The nanobody covered a patch of β-strands and adjoining loops, where aromatic and methionine side chains lay among acidic ones. This surface belonged to a PorT family protein from Candidatus Limisoma faecipullorum, whose sequence here may represent a single domain.

Target: MKKLFLLLATILSLQCAMAQNVAFFVKGGIGMSDWIGKESDELDPKFSYRIGAGLDIPIKGIWGFRTGLNMSSIGTKAHAATDEMTSAWDFEMSMKTTQIYLELPLMATASFDVTDNMRCTVGAGPYFAIGVGGKSKADVTWGDGTFESDKANTFGETDEDTESMLKRFDAGLGLDVNFEVKHLIFGLDTRFGLYKFYQDDFFDEIEKYKVYNFSTCVVVGYRF

Starting nanobody: QVQLQESGGGLVQPGGSLRLSCAASGDIRKLYSLGWYRQSPGKQRELVATITKYGMAFHVYSVKGRFTISRENAKNAWYLQMNSLKPEDTGVYYCHALSKEGNQSWGQGTQVTVSS

Predicted structure:
């Protein structure tokens, strides 16, 4: 109760303390995510979503600043299989990793009137993120037809015996291309990770195994 | 075409521990998965644990919580830590690697015997 009240009071205070031309918005969307880089050919895109709230602060002319707080679900999928499925030791394995981040974007924006009723806003800049949840799952089918599943927390810094290969921190560059008609926002929000989000000893000194987070979502939103 | 060699097997009392090691002749970072299998007397070879090139591990239910697979890319090696061993864990343990093309490589096996 106290934490929810404080959050609501903070949001209301920010709205009231900013000029009337500094507007709060919410956005949500769905799309795709992956890990991209060298030696990532066997990885497949995974469903992604994002939801968040933000502020657009006008500066001068077409230029402004965008920040806020987003929650996103990103990750990747992988598949491994033996040549044949005839022996009990042959297998087909499907794996997916789900990474839930809390994200802070810090973007410069440029806004243009495309028509009398539609405005386009392009935002670009760094983002910073911290992993707050998610599960990694593996499914295995054997050559004799038996099936088994295993899963673990994607971020395991709290227990070194079950530690994930992923770090909680991520950072990179964001690109928002948004259109606005009256109070309605729609467009694409894309994030290009630039931080080595995996543990150092796993992909350590070999540049050819580097991968980074990537996501892109079709978003809809509302400006208050 | 990776050559694999196991070590670390032996005789141990129930409740004891062993650590198996697999050394590979090539770069294990390019392999899709690394694993351990076992073959008990009179049974078919079965998976015990596997770990992907992206670090995701899978342990079969019968060993979950007792066995832990791990990998050490710098040494081209992976391991099976076996704790709380039971007589049912007795068998020949093989290390296993799967290439991108689906080709399997096997070690020669190391005997693990859990007996009082």
């Amino acid at each position: 109760m106290k934490k929810l009240f404080l959050l609501l009071a903070t949001i209301l205070s920010l709205q009231c303390a900013m000029a009337q031309n500094v507007a709060f918005f919410v956005k949500g969307g769905i799309g795709m995510s992956d890990w991209i880089g060298k030696e990532s050919d066997e990885l497949d895109p995974k469903f992604s979503y994002r939801i968040g709230a933000g502020l657009d602060i006008p500066i001068k002319g077409i230029w402004g600043f965008r920040t806020g707080l987003n929650m996103s679900s990103i990750g990747t999928k992988a598949h491994a299989a033996t040549d044949e499925m005839t022996s009990a030791w042959d297998f087909e394995m499907s794996m997916k990793t789900t990474q839930i981040y809390l994200e802070l974007p810090l973007m410069a924006t440029a806004s243009f009137d495309v028509t009398d009723n539609m405005r386009c806003t392009v935002g670009a800049g760094p983002y910073f993120a911290i992993g707050v949840g998610g599960k990694s799952k593996a499914d295995v089918t054997w050559g004799d037809g038996t099936f088994e599943s295993d899963k673990a927390n994607t971020f395991g810094e709290t227990d070194e015996d079950t530690e994930s290969m992923l770090k909680r921190f991520d950072a990179g560059l964001g690109l928002d291309v948004n259109f606005e008609v009256k109070h309605l926002i729609f467009g694409l929000d894309t994030r290009f990770g630039l931080y080595k989000f995996y543990q150092d000893d796993f992909f350590d000194e070999i540049e050819k195994y580097k991968v980074y987070n990537f996501s892109t979502c079709v978003v809809v939103g509302y400006r208050f | 075409q990776v050559q694999l060699q196991e070590s670390g097997g032996g005789l141990v009392q129930p409740g004891g521990s062993l650590r198996l090691s697999c050394a590979a002749s090539g770069d294990i970072r390019k392999l899709y998965s690394l694993g351990w299998y076992r073959q008990s007397p009179g049974k078919q070879r079965e998976l015990v644990a596997t770990i992907t090139k992206y670090g995701m591990a899978f342990h079969v239910y019968s060993v979950k919580g007792r066995f832990t697979i791990s990998r050490e890319n710098a040494k081209n090696a992976w391991y099976l830590q076996m704790n709380s061993l039971k007589p049912e864990d007795t068998g020949v343990y093989y290390c296993h690697a799967l290439s991108k093309e689906g080709n399997q490589s096997w070690g020669q096996g190391t005997q693990v015997t859990v007996s009082s």

All complexes were modelled, and every binding outcome was a prediction drawn from them rather than a measurement. Residues were numbered sequentially along each chain, not by an antibody scheme. Every mutant was made from, and compared with, the best nanobody so far, called the incumbent.

The first mutant combined p.Tyr32Leu in CDR1 with p.Tyr54His in CDR2. Tyr32 had rested against target Glu42 and Ala80, while Tyr54 had touched target Trp35, Glu42 and Leu43 and hydrogen-bonded to the Glu39 backbone. The mutant was predicted to engage the target more tightly and became the incumbent. Leu32 kept the tyrosine's partners. His54 left Trp35 but added hydrogen bonds involving the target's Asp41 backbone and Tyr198, and binder Lys53 gained a salt bridge to Asp41. Smaller side chains may have fitted better, though neither replacement could be credited alone.

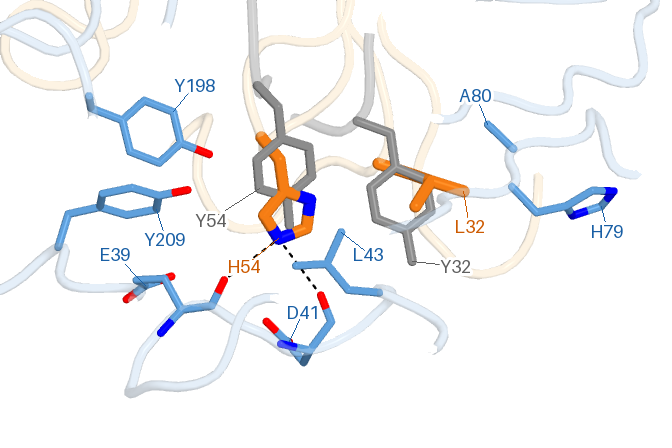
The p.Tyr32Leu and p.Tyr54His sites, with old side chains gray, new ones orange, and target residues including Glu39, Asp41, Ala80 and Tyr198 blue. These views use one predicted model apiece and draw its polar contacts as dashes; the text follows the consensus of the predictions, so the two can differ.

In CDR2, p.Thr52Ile replaced a threonine that lay against target Met95. Predicted affinity was compromised. Ile52 still touched Met95, but binder His54 lost its bond to Asp41, and binder Phe58 and Val60 parted from target Trp142. The extra bulk probably disturbed the seating of the loop.

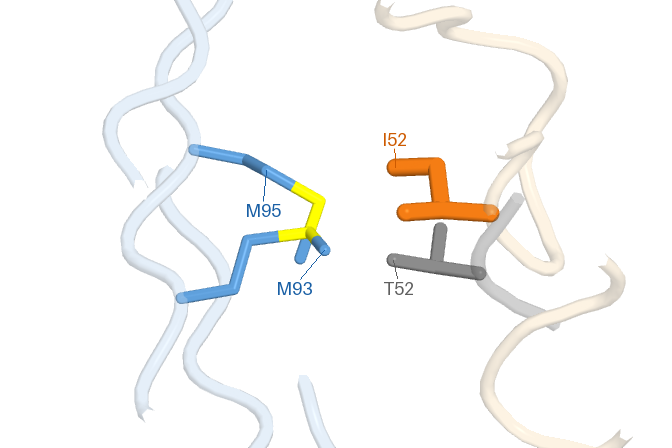
The p.Thr52Ile site with target Met93 and Met95.

Further along CDR2, p.Phe58Ile removed a ring that had spread across target Ala138, Val140, Trp142 and Glu148 through Asp150. This mutant bound more strongly in the prediction and took over as incumbent. The pose shifted, with Ile58 lying along target Ala138, Asp139 and Val140 and still reaching Glu148. Binder Leu32 gained target Ala78 and Met93, and His54 reached Trp35, although the Lys53 salt bridge disappeared. A compact branched side chain apparently let the whole nanobody settle differently against the strands.

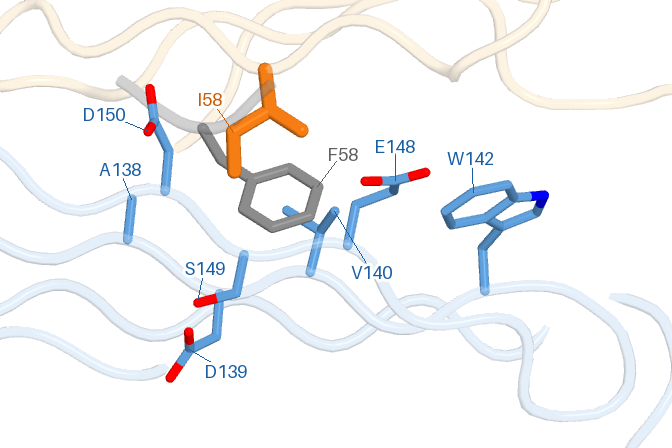
The p.Phe58Ile site with target Ala138 through Val140, Trp142 and Glu148 through Asp150.

Position 52 was revisited with p.Thr52Lys, again replacing the threonine beside target Met95. The mutant was predicted to engage the target far less tightly than the incumbent, and no reliable binding pose emerged. A long, charged side chain was presumably hard to accommodate against methionine. Together with the isoleucine result, this suggested little spare room.

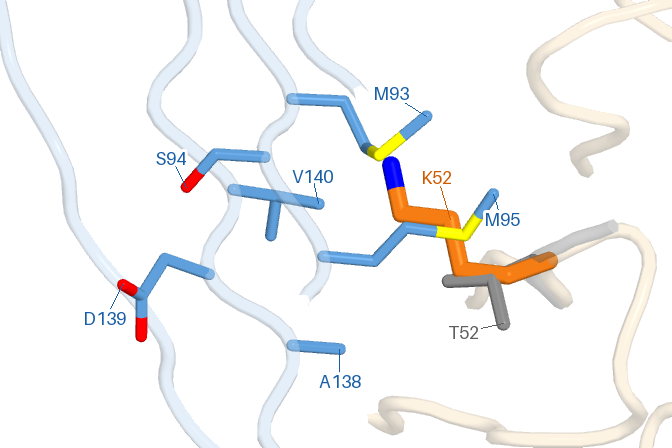
The p.Thr52Lys mutant overlaid on the incumbent's pose, near target Met93, Met95 and Val140.

In CDR3, p.Glu101Tyr replaced a glutamate that only grazed target Ala81. Predicted affinity was essentially unaltered, and the incumbent stayed. Tyr101 merely brushed target Glu42, so the position seemed too peripheral for either charge or an aromatic ring to matter much.

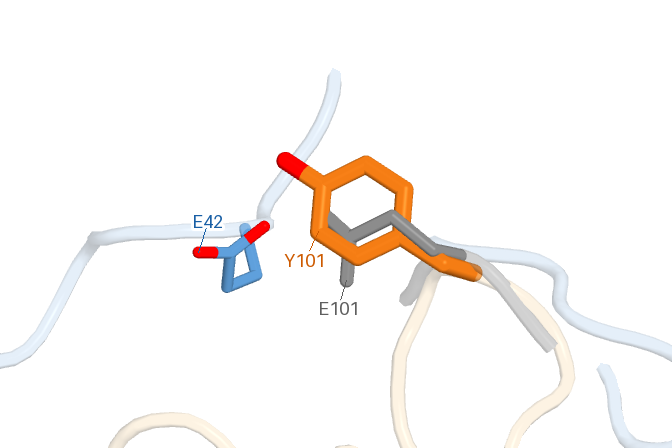
The p.Glu101Tyr site with target Glu42.

The CDR2 replacement p.Lys53Arg kept the charge of a lysine that hydrogen-bonded to the target's Glu39 backbone and touched Leu43 and Met95. The modelled mutant bound more weakly than the incumbent. Arg53 preserved the hydrogen bond but leaned on target Glu42 and Tyr209 instead, and binder Leu32 lost Glu42. The broad guanidinium group may have fitted this acidic stretch less well than lysine's slim tip.

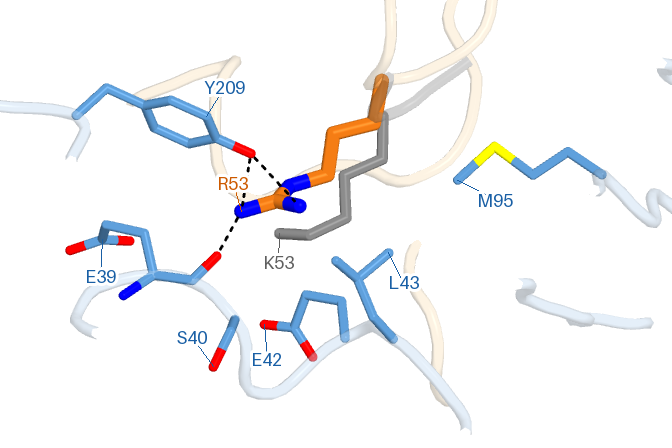
The p.Lys53Arg site with target Glu39, Glu42, Leu43, Met95 and Tyr209.

One mutant paired p.Ser33Tyr in CDR1 with p.Gln104Lys in CDR3. Ser33 had touched target Met93, and Gln104 had touched target Thr82. The pair was predicted to engage the target much less tightly and could not be placed on it with confidence. Crowding by the tyrosine, the lysine's new charge, or both could have been responsible.

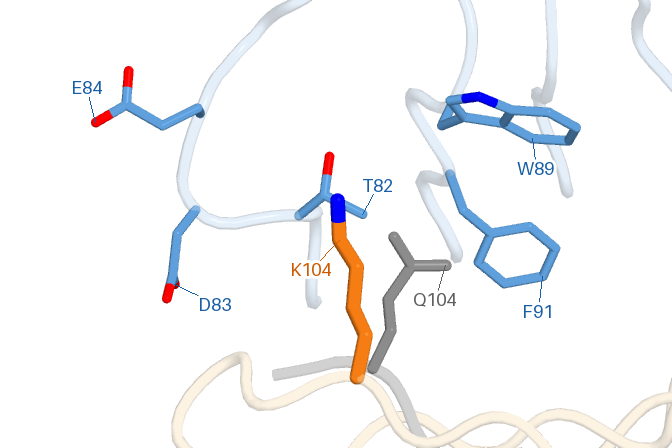
The p.Gln104Lys site overlaid on the incumbent's pose, near target Thr82, Asp83, Glu84, Trp89 and Phe91.

A single replacement, p.Gln104Arg, then changed the same glutamine beside target Thr82. Predicted affinity was severely compromised, again without a dependable pose. Despite nearby acidic target residues, a long cation seemed unsuited to this spot. That made Lys104 a plausible culprit in the preceding pair, without clearing Tyr33.

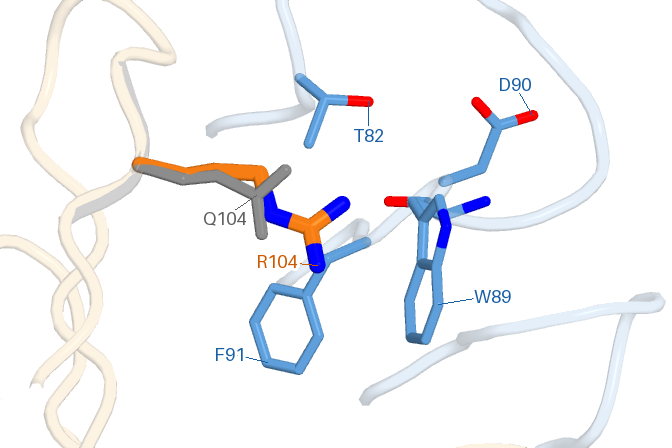
The p.Gln104Arg mutant overlaid on the incumbent's pose, near target Thr82, Trp89, Asp90 and Phe91.

In CDR1, p.Leu32Ser replaced the leucine nestled among target Glu42, Ala78 and Met93. Computed binding was far weaker than the incumbent's, and the complex had no trustworthy arrangement. Small, polar serine probably could not cover the nonpolar patch that leucine had buried.

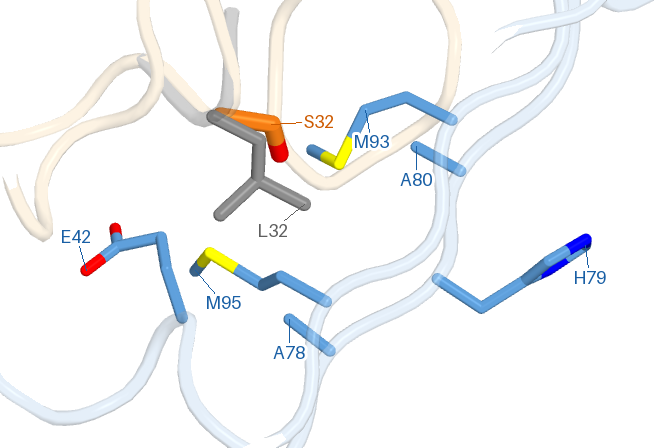
The p.Leu32Ser mutant overlaid on the incumbent's pose, near target Glu42, Ala78, Ala80 and Met93.

Back in CDR2, p.His54Val replaced a histidine that now touched target Trp35, Met95 and Met165 and bonded through its backbone to Tyr198. The mutant was predicted to engage the target more tightly and became the incumbent. Val54 retained Trp35, Met95 and the backbone bond, exchanging Met165 for Leu43. These hydrophobic surroundings likely suited an aliphatic side chain better than a polar imidazole.

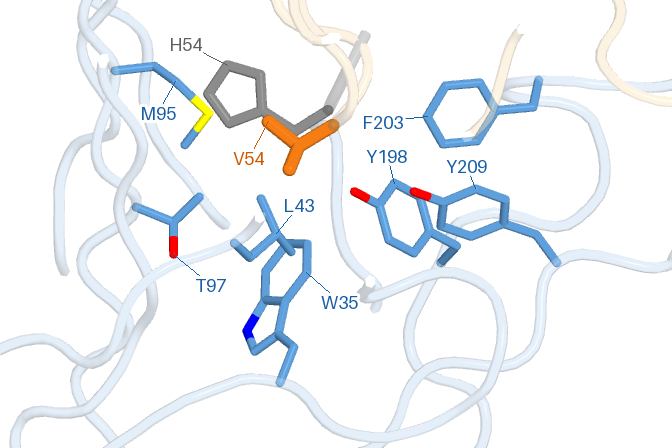
The p.His54Val site with target Trp35, Leu43, Met95 and Tyr198.

With p.Val54Ile, a methylene group was added to the valine lying against target Trp35, Leu43 and Met95. Predicted affinity was about the same, so valine was retained. Ile54 traded Leu43 for Met165 and kept the backbone bond to Tyr198. The pocket appeared to accept either branched residue without rewarding the larger one.

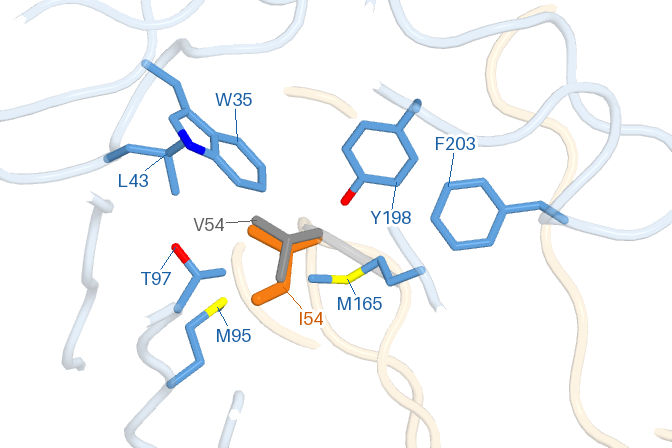
The p.Val54Ile site with target Trp35, Leu43, Met95, Met165 and Tyr198.

In CDR3, p.Leu98Ala shortened a side chain that touched target Ala80 and Phe91. The modelled mutant bound about as strongly as the incumbent and was not adopted. Ala98 still reached Phe91. Binder Lys100 gained a hydrogen bond to the target's Glu42 backbone, while Lys53 lost its bond to Asp41. Leucine's full length seemed dispensable, perhaps because these adjustments balanced out.

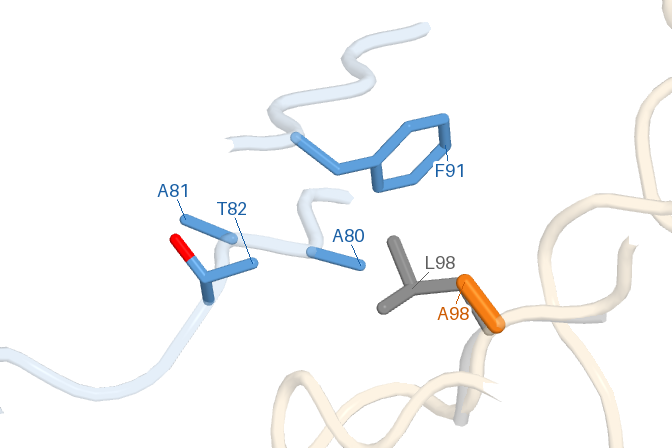
The p.Leu98Ala site with target Ala80, Ala81, Thr82 and Phe91.

Another mutant joined p.Asp27Trp in CDR1 to p.Lys53Tyr in CDR2. Asp27 had no lasting target contact, whereas Lys53 ran along target Ser40 through Leu43, hydrogen-bonding to the Glu39 and Asp41 backbones and, through its own backbone, to Tyr209. The mutant was predicted to engage the target far less tightly. In a shifted pose, Trp27 met target Lys208 and Tyr209, and Tyr53 moved to Trp35, Ala78, Met95 and Tyr198. Binder Leu32 lost Glu42 and Ala78. The new aromatic contacts apparently did not repay the loss of the old ones.

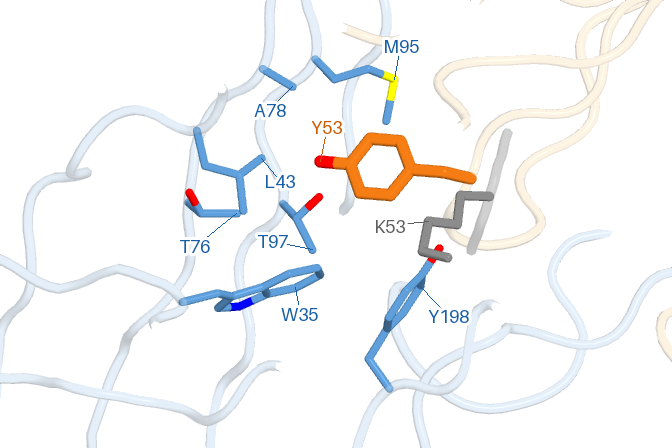
The p.Lys53Tyr site, with the incumbent overlaid on the mutant's pose, near target Trp35, Ala78, Met95 and Tyr198.

Next, p.Asp27Trp was made alone, replacing the aspartate that had no regular partner on the target. Predicted affinity was practically unaltered, and the incumbent remained. Trp27 found no consistent contact either, while binder Arg29 switched its salt bridge from target Glu39 to Asp41. This pointed to p.Lys53Tyr as the main cause of the double mutant's decline.

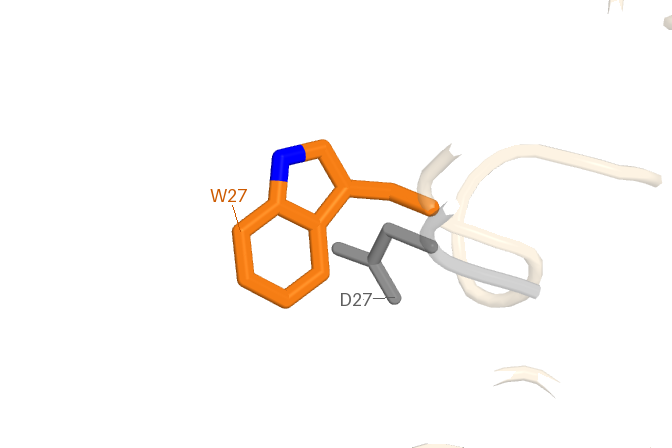
The p.Asp27Trp site, with no target residue close enough to be drawn.

In CDR2, p.Thr50Ile replaced a threonine resting on target Val140. Computed binding was weaker than the incumbent's. Ile50 kept Val140 and added target Phe91, while binder Val60 lost target Glu148. These contacts did not clearly explain the decline, but they showed that an added hydrophobic contact was no guarantee of a gain.

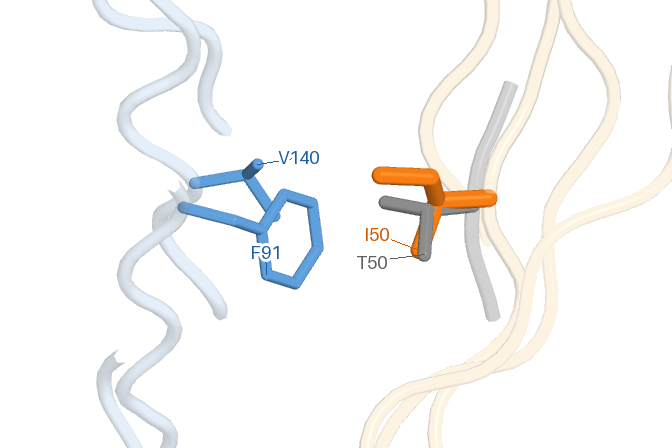
The p.Thr50Ile site with target Phe91 and Val140.

Two CDR3 replacements, p.His96Met and p.Leu98Ser, came together. Both original residues had touched target Phe91, and Leu98 had also reached Ala80. The mutant was predicted to engage the target much less tightly. Neither new side chain held a stable contact, and binder Lys53 lost its hold on target Ser40 and Asp41. Uncovering Phe91 was a likely cause. Although alanine had been tolerated at 98, serine is more polar, so the blame could not be assigned to Met96 alone.

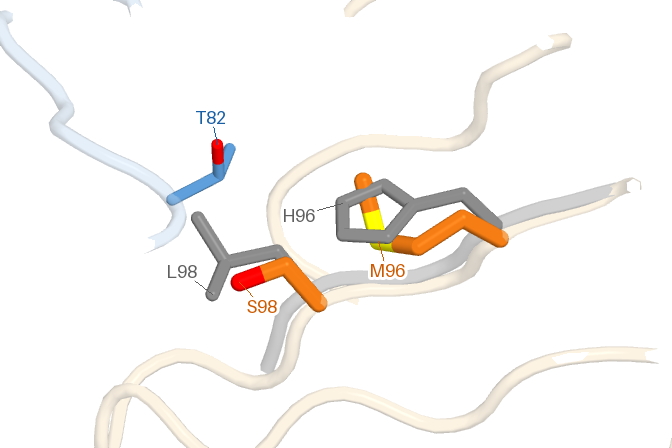
The p.His96Met and p.Leu98Ser sites, with the incumbent overlaid on the mutant's pose, near target Thr82.

With p.Gln104Gly, CDR3 gave up a side chain that touched target Thr82 and hydrogen-bonded to Ser87. Predicted affinity was compromised, though less severely than with arginine. Gly104 made no persistent contact, and binder Val60 lost target Glu148. Glutamine seemed to supply useful reach and hydrogen bonding without introducing a charge.

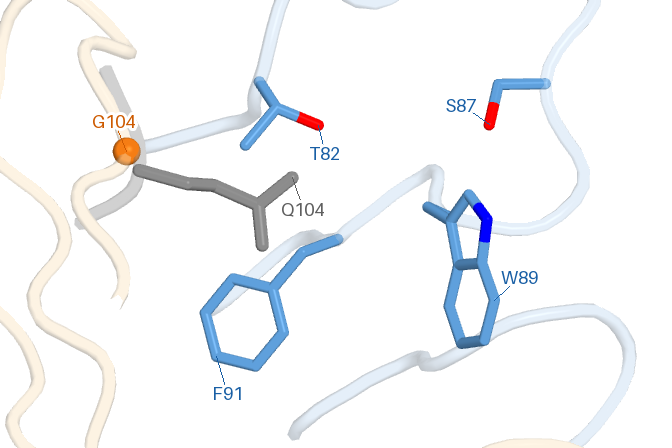
The p.Gln104Gly site with target Thr82, Ser87, Trp89 and Phe91.

The best design overall carried p.Tyr32Leu, p.Phe58Ile and p.Tyr54Val, the last reached by way of histidine. It was predicted to bind far better than the starting nanobody, although its modelled interface was only moderately certain.

Final nanobody: QVQLQESGGGLVQPGGSLRLSCAASGDIRKLLSLGWYRQSPGKQRELVATITKVGMAIHVYSVKGRFTISRENAKNAWYLQMNSLKPEDTGVYYCHALSKEGNQSWGQGTQVTVSS

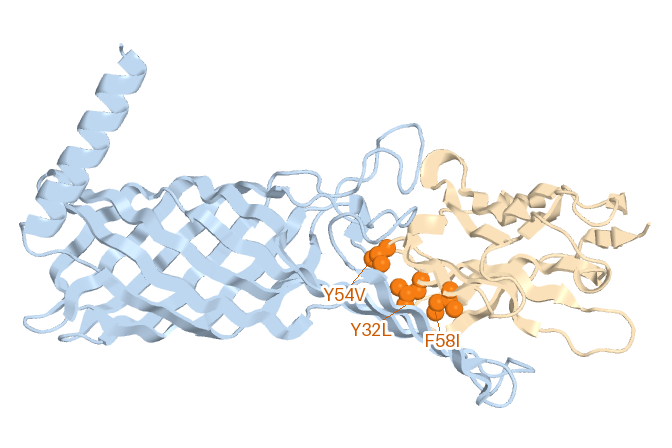
The whole final complex, with the target pale blue, the nanobody pale orange, and side chains that differ from the start as orange spheres.

The predictions favored aliphatic side chains where the nanobody began with aromatic rings: leucine at 32 against target Ala78, Ala80 and Met93, valine or isoleucine at 54 against Trp35 and Met95, and isoleucine at 58 along Ala138 through Val140. They also favored keeping binder Lys53 against the target's Glu39 to Leu43 stretch, small threonines at 50 and 52, and Gln104 beside target Thr82 and Ser87. Target Phe91 appeared to need covering, as binder His96 did together with either leucine or alanine at 98. Binder positions 27 and 101 tolerated large aromatic residues but gained nothing from them.

The changes to avoid, on these predictions, were serine at 32, isoleucine at 50, larger residues at 52, arginine or probably tyrosine at 53, and arginine or glycine at 104. Although the target surface was rich in acidic residues, no mutant with added positive charge was predicted to bind better. The modelled gains came with smaller side chains that appeared to fit its hydrophobic patches more closely.